An aspartate, one helical turn from a glycine and next to an isoleucine, marks this helical site on YxaF, a putative HTH-type transcriptional regulator from Bacillaceae. The binder is a nanobody (VHH). All structures and binding effects here are computed, and nothing has been measured.

Target sequence: MKEKENAKDKLIKTASKLFQLQGYHGTGLNQILKESGAPKGSLYYHFPGGKEQLALESVQFTAQSIIKQINEGLNQSTDPIQAIQGFINDLAERFTKESAEEGIPIAAIALETSLSSETLRKACQTAYGSYQDIFSQKLIDAGFKVEKARELGVFLNALIEGSFLLSFTTGTNQPLQIAAEQIPTILKGS

Starting nanobody: DVQLVESGGGLVQPGGSLRLSCAASGFTFSIYTMGWFRQAPGKEREFIGSIWGFTGATWYAVSEKGRFTISRDNSKNTLYLQMNSLRPEDTAVYYCAAGRLKIDFGDFDYWGQGTLVTVSS

Backbone model:
């Protein structure tokens, strides 16, 4: 029973892509229904809370995918400098090849809704917190002190998000490359 | 040695509330992901939710969101499960679990012995 995709999963996947590319307010439920290929009427059956519920579950779906990608990327080396630098370099490479199609995970929803929806604010906070925890755990495993690892987890999350934003607005992967180049200095100074 | 000890189970009426605790020892509590699971008679163990390390990020099974709240107090090495609007279907043995960085449910490193919750009139 693997990889069968029901109407609910089609709606979540389509919504995740559209919210990521167009933002929460820029994406309508009719567009999601049409582009997902889900049966008319299935949207409110699966998401009686409407657009906000769909957005919440879309954030969770996207976050789970990103968590897996970060974890897999960081597991490529036991050296935290090599692992984190390699992960950011891989993001830079993918940006050059696929930039127009990916958007920045979760960022549009986070920026649009954090002052207007407590539900979506908390969902985004949970997603970002999970990313931070993965980086912090990698650093703990490498011998960093707990408080420093916690601070660096927040820092790395912010660095990567900001570097994505700048890469998008400049149309180049250079901000991500610069972030990766700085990792040895940042981690060795700890 | 790692120990996880659940408490707070018992008999409660439908619609009632119950708060479970899990006292943890033998590891650095603040960096572990903690989880709650339950197993009803004759059923497989079911993931309820988890709460992650430093940031307290919480993940819930879709079916349980809204009635159950997971929290932790790192100063007391204690994990909590607040259960509201209890139903007879919530009758189960509830287990505390601990692990480092658990992306998938059900694969935690350490488990408690469980505490029984019975929801009936």
């Amino acid at each position: 029973m693997k990889e069968k995709e029901n109407a609910k999963d089609k709606l979540i996947k389509t919504a995740s892509k559209l919210f990521q590319l167009q933002g929460y307010h820029g994406t309508g439920l009719n567009q999601i229904l049409k582009e997902s290929g889900a049966p008319k009427g299935s949207l409110y059956y699966h998401f009686p809370g409407g657009k906000e519920q769909l957005a919440l579950e879309s954030v969770q779906f996207t976050a789970q995918s990103i968590i897996k990608q970060i974890n897999e990327g960081l597991n490529q080396s036991t050296d935290p400098i090599q692992a984190i630098q390699g992960f950011i370099n891989d993001l830079a490479e993918r940006f050059t090849k696929e930039s127009a199609e990916e958007g920045i995970p979760i960022a549009a929803i986070a920026l649009e809704t954090s002052l207007s929806s407590e539900t979506l604010r908390k969902a985004c906070q949970t997603a970002y917190g999970s990313y931070q925890d993965i980086f912090s755990q990698k650093l703990i495993d490498a011998g960093f002190k707990v408080e420093k690892a916690r601070e660096l987890g927040v820092f790395l999350n912010a660095l990567i998000e900001g570097s994505f934003l700048l890469s998008f607005t400049t149309g180049t992967n250079q901000p991500l490359q610069i972030a990766a180049e700085q990792i040895p200095t940042i981690l060795k100074g700890s | 040695d790692v120990q996880l000890v659940e408490s707070g189970g018992g008999l409660v009426q439908p619609g009632g509330s119950l708060r479970l605790s899990c006292a943890a020892s033998g590891f650095t509590f603040s960096i572990y992901t903690m989880g709650w699971f339950r197993q009803a008679p004759g059923k497989e163990r079911e993931f309820i939710g988890s709460i992650w390390g430093f940031t307290g990020a919480t993940w819930y099974a879709v079916s349980e969101k809204g009635r159950f709240t997971i929290s932790r107090d790192n100063s007391k090495n204690t994990l909590y499960l607040q259960m509201n609007s209890l139903r007879p279907e919530d009758t189960a043995v509830y287990y505390c679990a601990a692990g480092r960085l658990k992306i998938d449910f059900g694969d935690f490193d350490y488990w408690g012995q469980g505490t029984l919750v019975t929801v009936s009139s």

Residues are numbered sequentially along each chain, not by an antibody scheme. Every mutation is in the binder, and each mutant is compared with the working design, the best so far. Initially that is the starting nanobody, which cannot be placed reliably on the target.

The first mutant, F54R+T55Q, puts long polar side chains at two CDR2 positions whose starting contacts are unknown. Predicted binding goes down. The mutant has no dependable pose either, so there is no structural explanation, and neither mutation can be blamed alone.

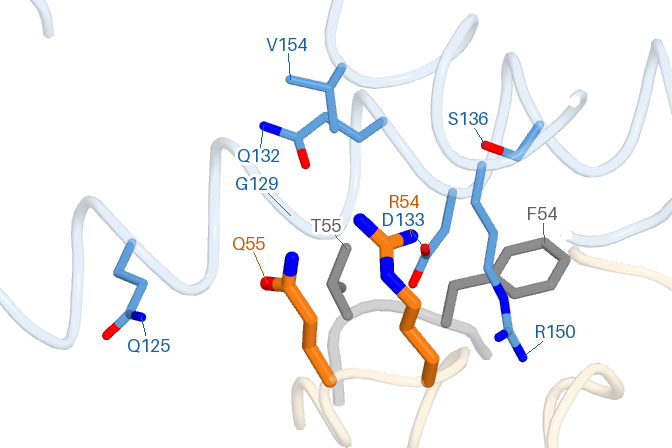
F54R+T55Q, with old side chains in gray, new ones in orange and target residues, including G129, D133 and R150, in blue. The close-ups each come from a single predicted structure, whose polar contacts are dashed; the text follows the consensus of the predictions, so the two can differ.

W52S shrinks a CDR2 tryptophan, its partners also unknown, to serine. The result is a loss in predicted binding relative to the working design. The ring may supply useful packing surface, but the pose remains too uncertain to tell.

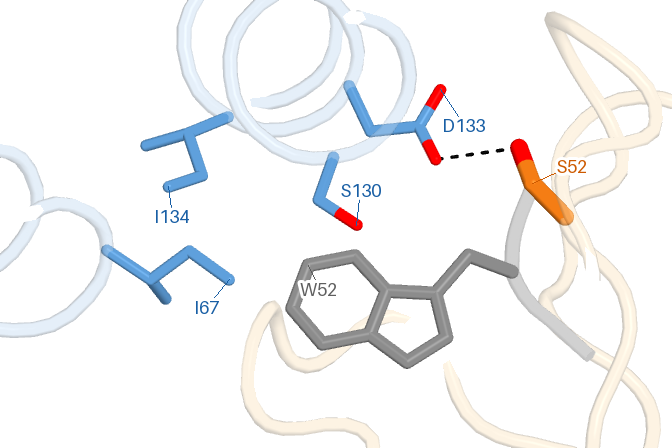
W52S with target residues I67, S130, D133 and I134.

F54G+L101V removes a CDR2 ring and shortens a CDR3 leucine, neither with assignable contacts. Introducing the pair decreases predicted affinity. Both mutations give up hydrophobic surface and glycine loosens the backbone, though without a reliable pose these are only possible causes.

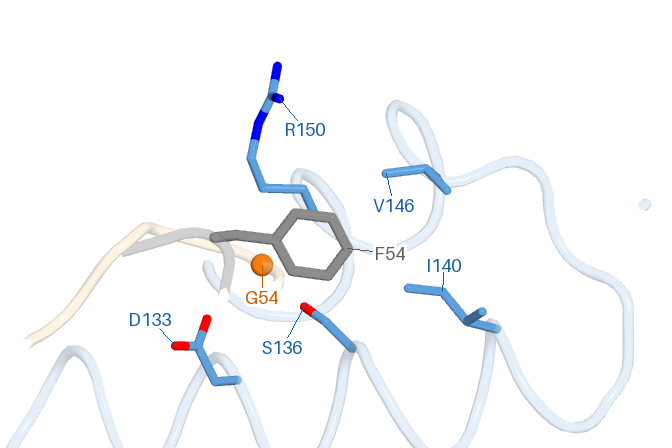
F54G with target residues D133, S136, I140, V146 and R150.

W59F trades another CDR2 tryptophan of undetermined contacts for a smaller aromatic. Modelled binding goes down. The placement is still unsettled and offers no reason, and the starting nanobody remains the working design.

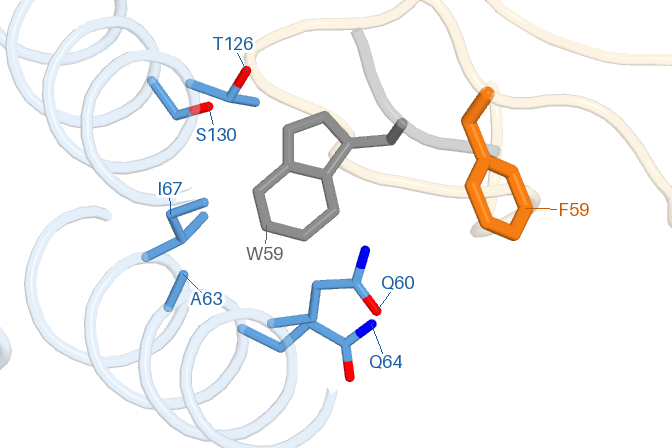
W59F with target residues Q60, A63, Q64, I67, T126 and S130.

T55S keeps the hydroxyl but drops the methyl of a CDR2 threonine whose partners are unresolved. The result is a large gain in predicted binding, and T55S is carried forward. The nanobody now has a well-defined pose. Its S55 lies against target G129, hydrogen-bonds to that glycine's backbone, and bonds to target D133 through both side chain and backbone. Glycine allows a close approach to the helix, and threonine's methyl probably obstructs it.

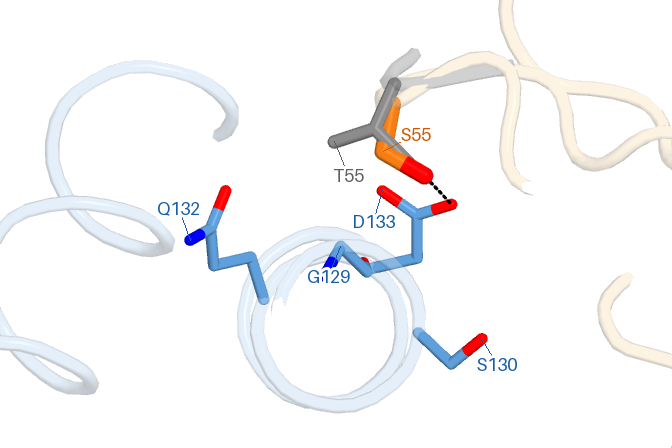
T55S with target residues G129, S130, Q132 and D133.

S55Y+A57Y places tyrosines at that serine and at a CDR2 alanine resting on target T126. Introducing them sharply decreases predicted affinity. The defined pose disappears. A ring at binder position 55 is unlikely to fit where even threonine seems crowded, although A57Y may contribute.

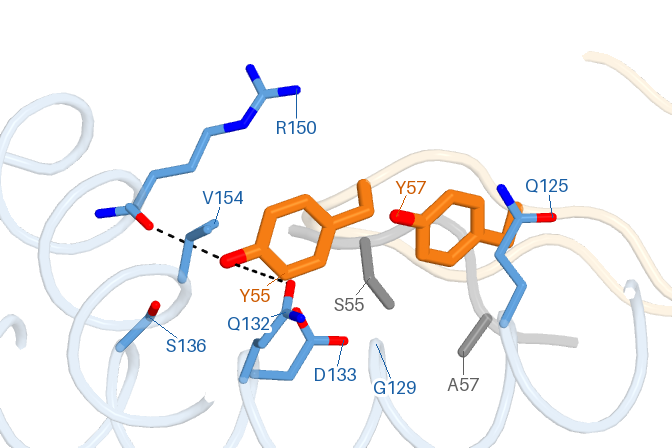
S55Y+A57Y with target residues including Q125, G129, Q132 and D133.

F54L+W59F alters two CDR2 aromatics. Binder F54 covers target D133, S136, Q137, I140 and R150, while binder W59 lies against target Q60, A63, Q64, I67 and T126 and hydrogen-bonds to S130. Predicted binding falls steeply. No reliable pose remains, and this pair alone cannot show which mutation is responsible.

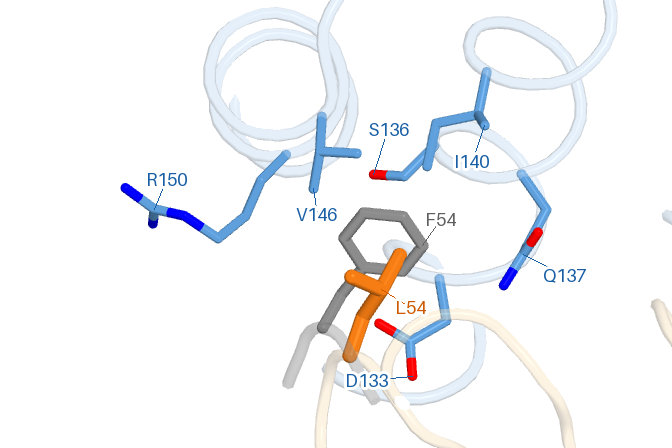
F54L with target residues D133, S136, Q137, I140, V146 and R150.

W59F by itself, now in the S55 background, changes the tryptophan that bridges the target helices carrying Q64 and S130. The result is a large loss in computed binding. This mutation is enough to unsettle the pose. Phenylalanine has less surface and no ring NH, so it probably neither fills the space between the helices nor replaces the bond to target S130.

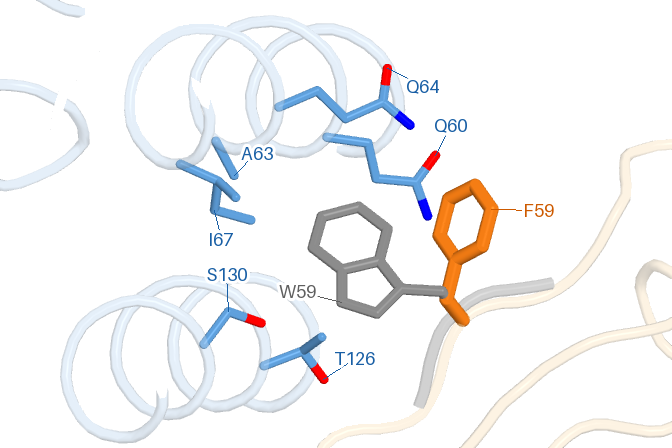
W59F, overlaid on the earlier design's pose, with target residues including Q64, I67, T126 and S130.

F54L+L101I combines leucine in place of the CDR2 ring near target I140 with a change to CDR3's L101, which touches target I134 and Q137. Introducing the pair increases predicted affinity, and both mutations join the working design. Binder L54 only grazes the target, but I101 keeps leucine's partners and adds target D133, and I31 in CDR1 comes to rest on target I140. The loops may settle better together, though neither mutation can take the credit alone.

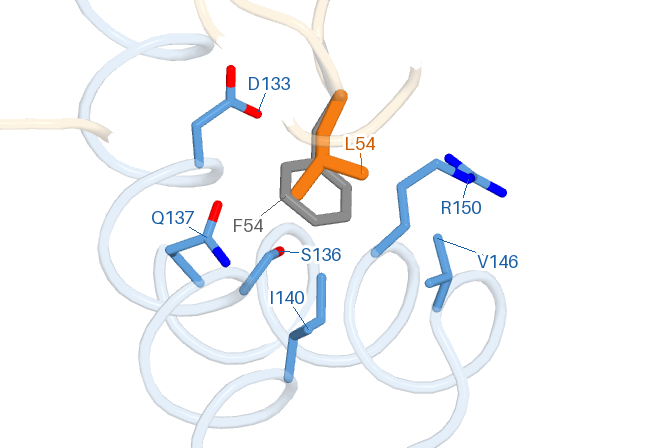
F54L with target residues including D133, S136, Q137 and I140.

I31W+G56D enlarges the CDR1 isoleucine lying on target I140 and V146 and adds a charge at a CDR2 glycine with no consistent target contact. Predicted binding drops a long way. Binder W31 keeps the same partners and D56 finds no steady one. Binder L54 gains packing on target D133 and Q137, as does framework V62 on target E57, but binder W52 loses target I134 and W59 loses target Q64. The added bulk or the loss of glycine's flexibility may shift CDR2.

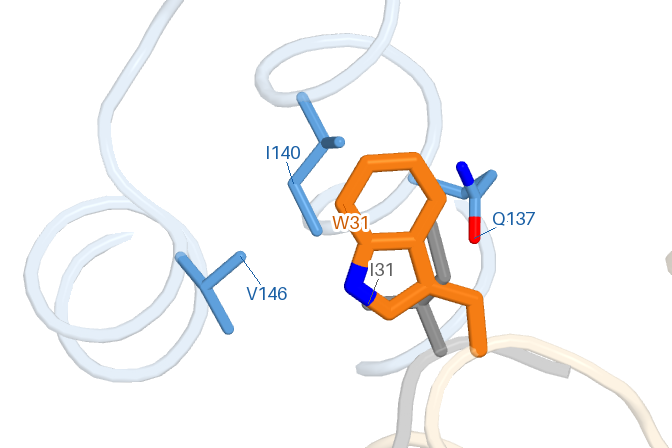
I31W with target residues Q137, I140 and V146.

L54I+S55R changes CDR2's lightly touching leucine and the serine bonded to target G129 and D133. The result is a large loss in predicted binding. The mutant cannot be placed with confidence. Arginine could in principle pair with the aspartate, but the outcome fits the idea that binder position 55 has room only for a small residue. The effect of L54I is not isolated.

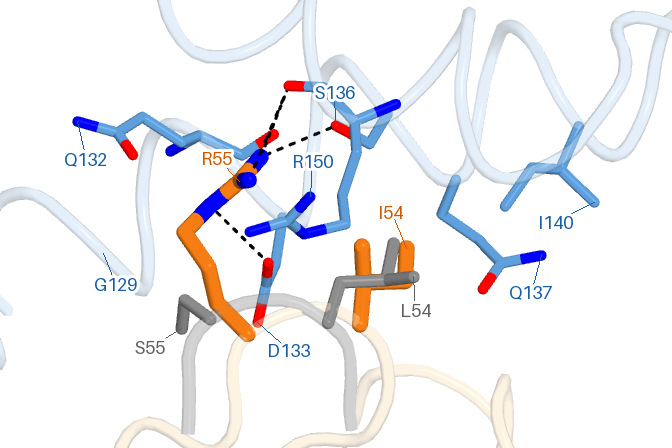
L54I+S55R with target residues including G129, D133, S136 and I140.

A57S+G106Y adds a hydroxyl to the CDR2 alanine on target T126 and a ring to a CDR3 glycine with no lasting target contact. Introducing them increases predicted affinity, and both are kept. Binder S57 stays on target T126, and Y106 hydrogen-bonds to target Q64. The backbone of binder I101 gains a bond to target Q137, while binder L54 and V62 settle onto target D133 and E57, respectively. The added polar contacts may explain the gain. Binder W52 again loses target I134, so that contact appears dispensable.

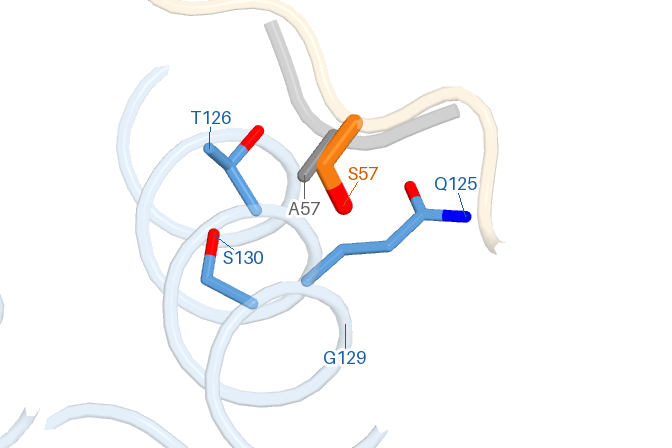
A57S with target residues Q125, T126, G129 and S130.

R100K+K102S changes two basic CDR3 residues. Binder R100 forms a salt bridge with target D141 and both touches and hydrogen-bonds to target Q137, while the K102 backbone bonds to target N71. Predicted binding goes down sharply. The salt bridge and backbone bond survive, but binder K100 and I101 both lose target Q137, and W59 loses target Q64. Arginine's broad guanidinium group probably provides more than charge, although K102S may share the blame.

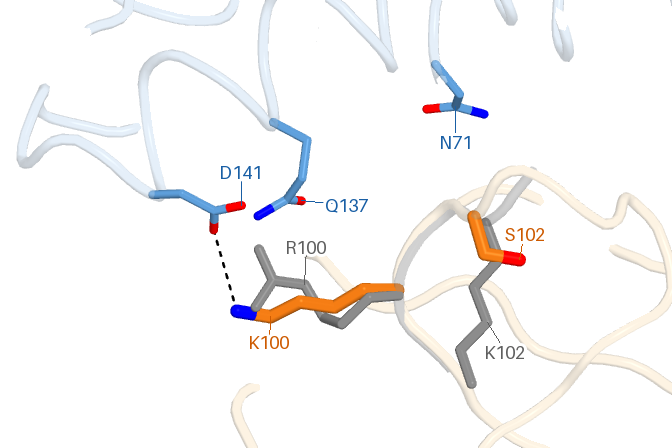
R100K+K102S with target residues N71, Q137 and D141.

I103T puts a smaller, polar residue where a CDR3 isoleucine lies against target K68, N71 and E72. The result is a gain in predicted binding, and the mutation is carried forward. Binder T103 keeps target K68 and E72 and gives up N71. Threonine plausibly suits this charged surface better while preserving the branched shape, but no new bond accounts for the gain.

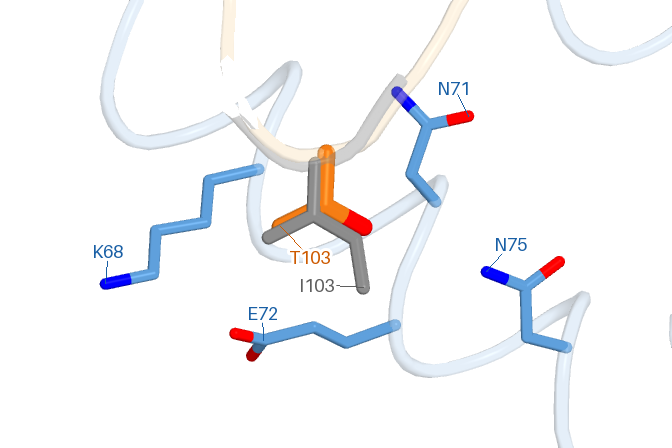
I103T with target residues K68, N71, E72 and N75.

F105L replaces the CDR3 ring resting on target Q64 and I67. Introducing leucine greatly decreases predicted affinity. Binder L105 touches the same residues, but I101 loses its packing and backbone bond with target Q137, and T103 shifts from target E72 to N71. The ring may brace CDR3 so that the rest of the loop reaches its partners.

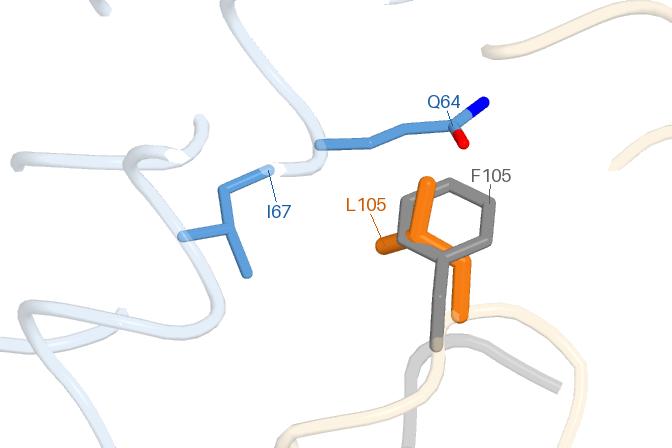
F105L with target residues Q64 and I67.

I31Y+W59P changes the CDR1 isoleucine on target I140 and V146 and the CDR2 tryptophan that spans two helices and bonds to target S130. Modelled binding falls heavily. The pose is no longer defined. Losing the indole is a likely cause, given W59F, though proline's backbone constraint and the larger CDR1 residue could add to it.

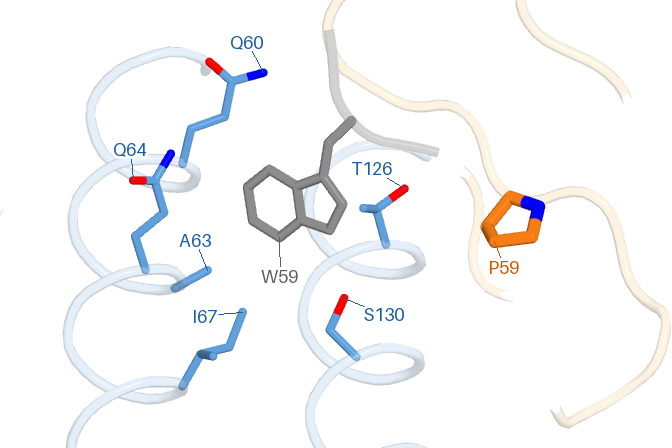
W59P, overlaid on the earlier design's pose, with target residues including Q64, I67, T126 and S130.

The best design overall carries F54L+T55S+A57S+L101I+I103T+G106Y. It has a confidently modelled interface and is predicted to bind far better than the start.

Final sequence: DVQLVESGGGLVQPGGSLRLSCAASGFTFSIYTMGWFRQAPGKEREFIGSIWGLSGSTWYAVSEKGRFTISRDNSKNTLYLQMNSLRPEDTAVYYCAAGRIKTDFYDFDYWGQGTLVTVSS

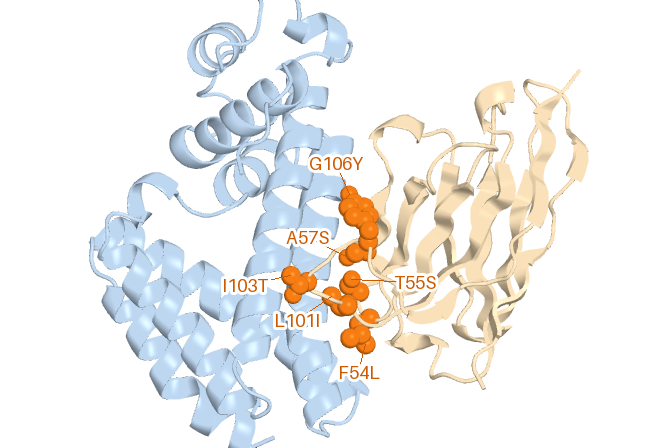
The whole final complex, with the target in pale blue, the binder in pale orange and side chains that differ from the start as orange spheres.

The predictions favor a binder that brings CDR2 close to the target helix carrying G129 and D133. The clearest preferences are serine at binder position 55, small enough to approach and able to hydrogen-bond, and tryptophan at 59, spanning two helices and bonding to target S130. Binder W52, lying on target I67, S130 and D133, is also worth keeping. Binder S57 and the T58 backbone add hydrogen bonds to target T126, while the aliphatic I31 and L54 cover target I140.

In CDR3, the predictions favor arginine at 100 for target D141 and Q137, isoleucine at 101 against target D133, I134 and Q137, threonine at 103 beside target K68 and E72, and phenylalanine at 105 on target Q64 and I67. Support for binder I31, L54, S57, R100, I101 and Y106 comes only from paired mutations, and the Y106 bond to target Q64 is not a steady feature of the final model.

The changes to avoid, by these predictions, are residues larger than serine at binder position 55 and smaller replacements for W52, W59 or F105. Large aromatics at 31, aspartate at 56 and R100K+K102S are also suspect, with less certainty about the individual mutations. A replacement that keeps its own contacts can still weaken predicted binding, apparently by costing its neighbors theirs.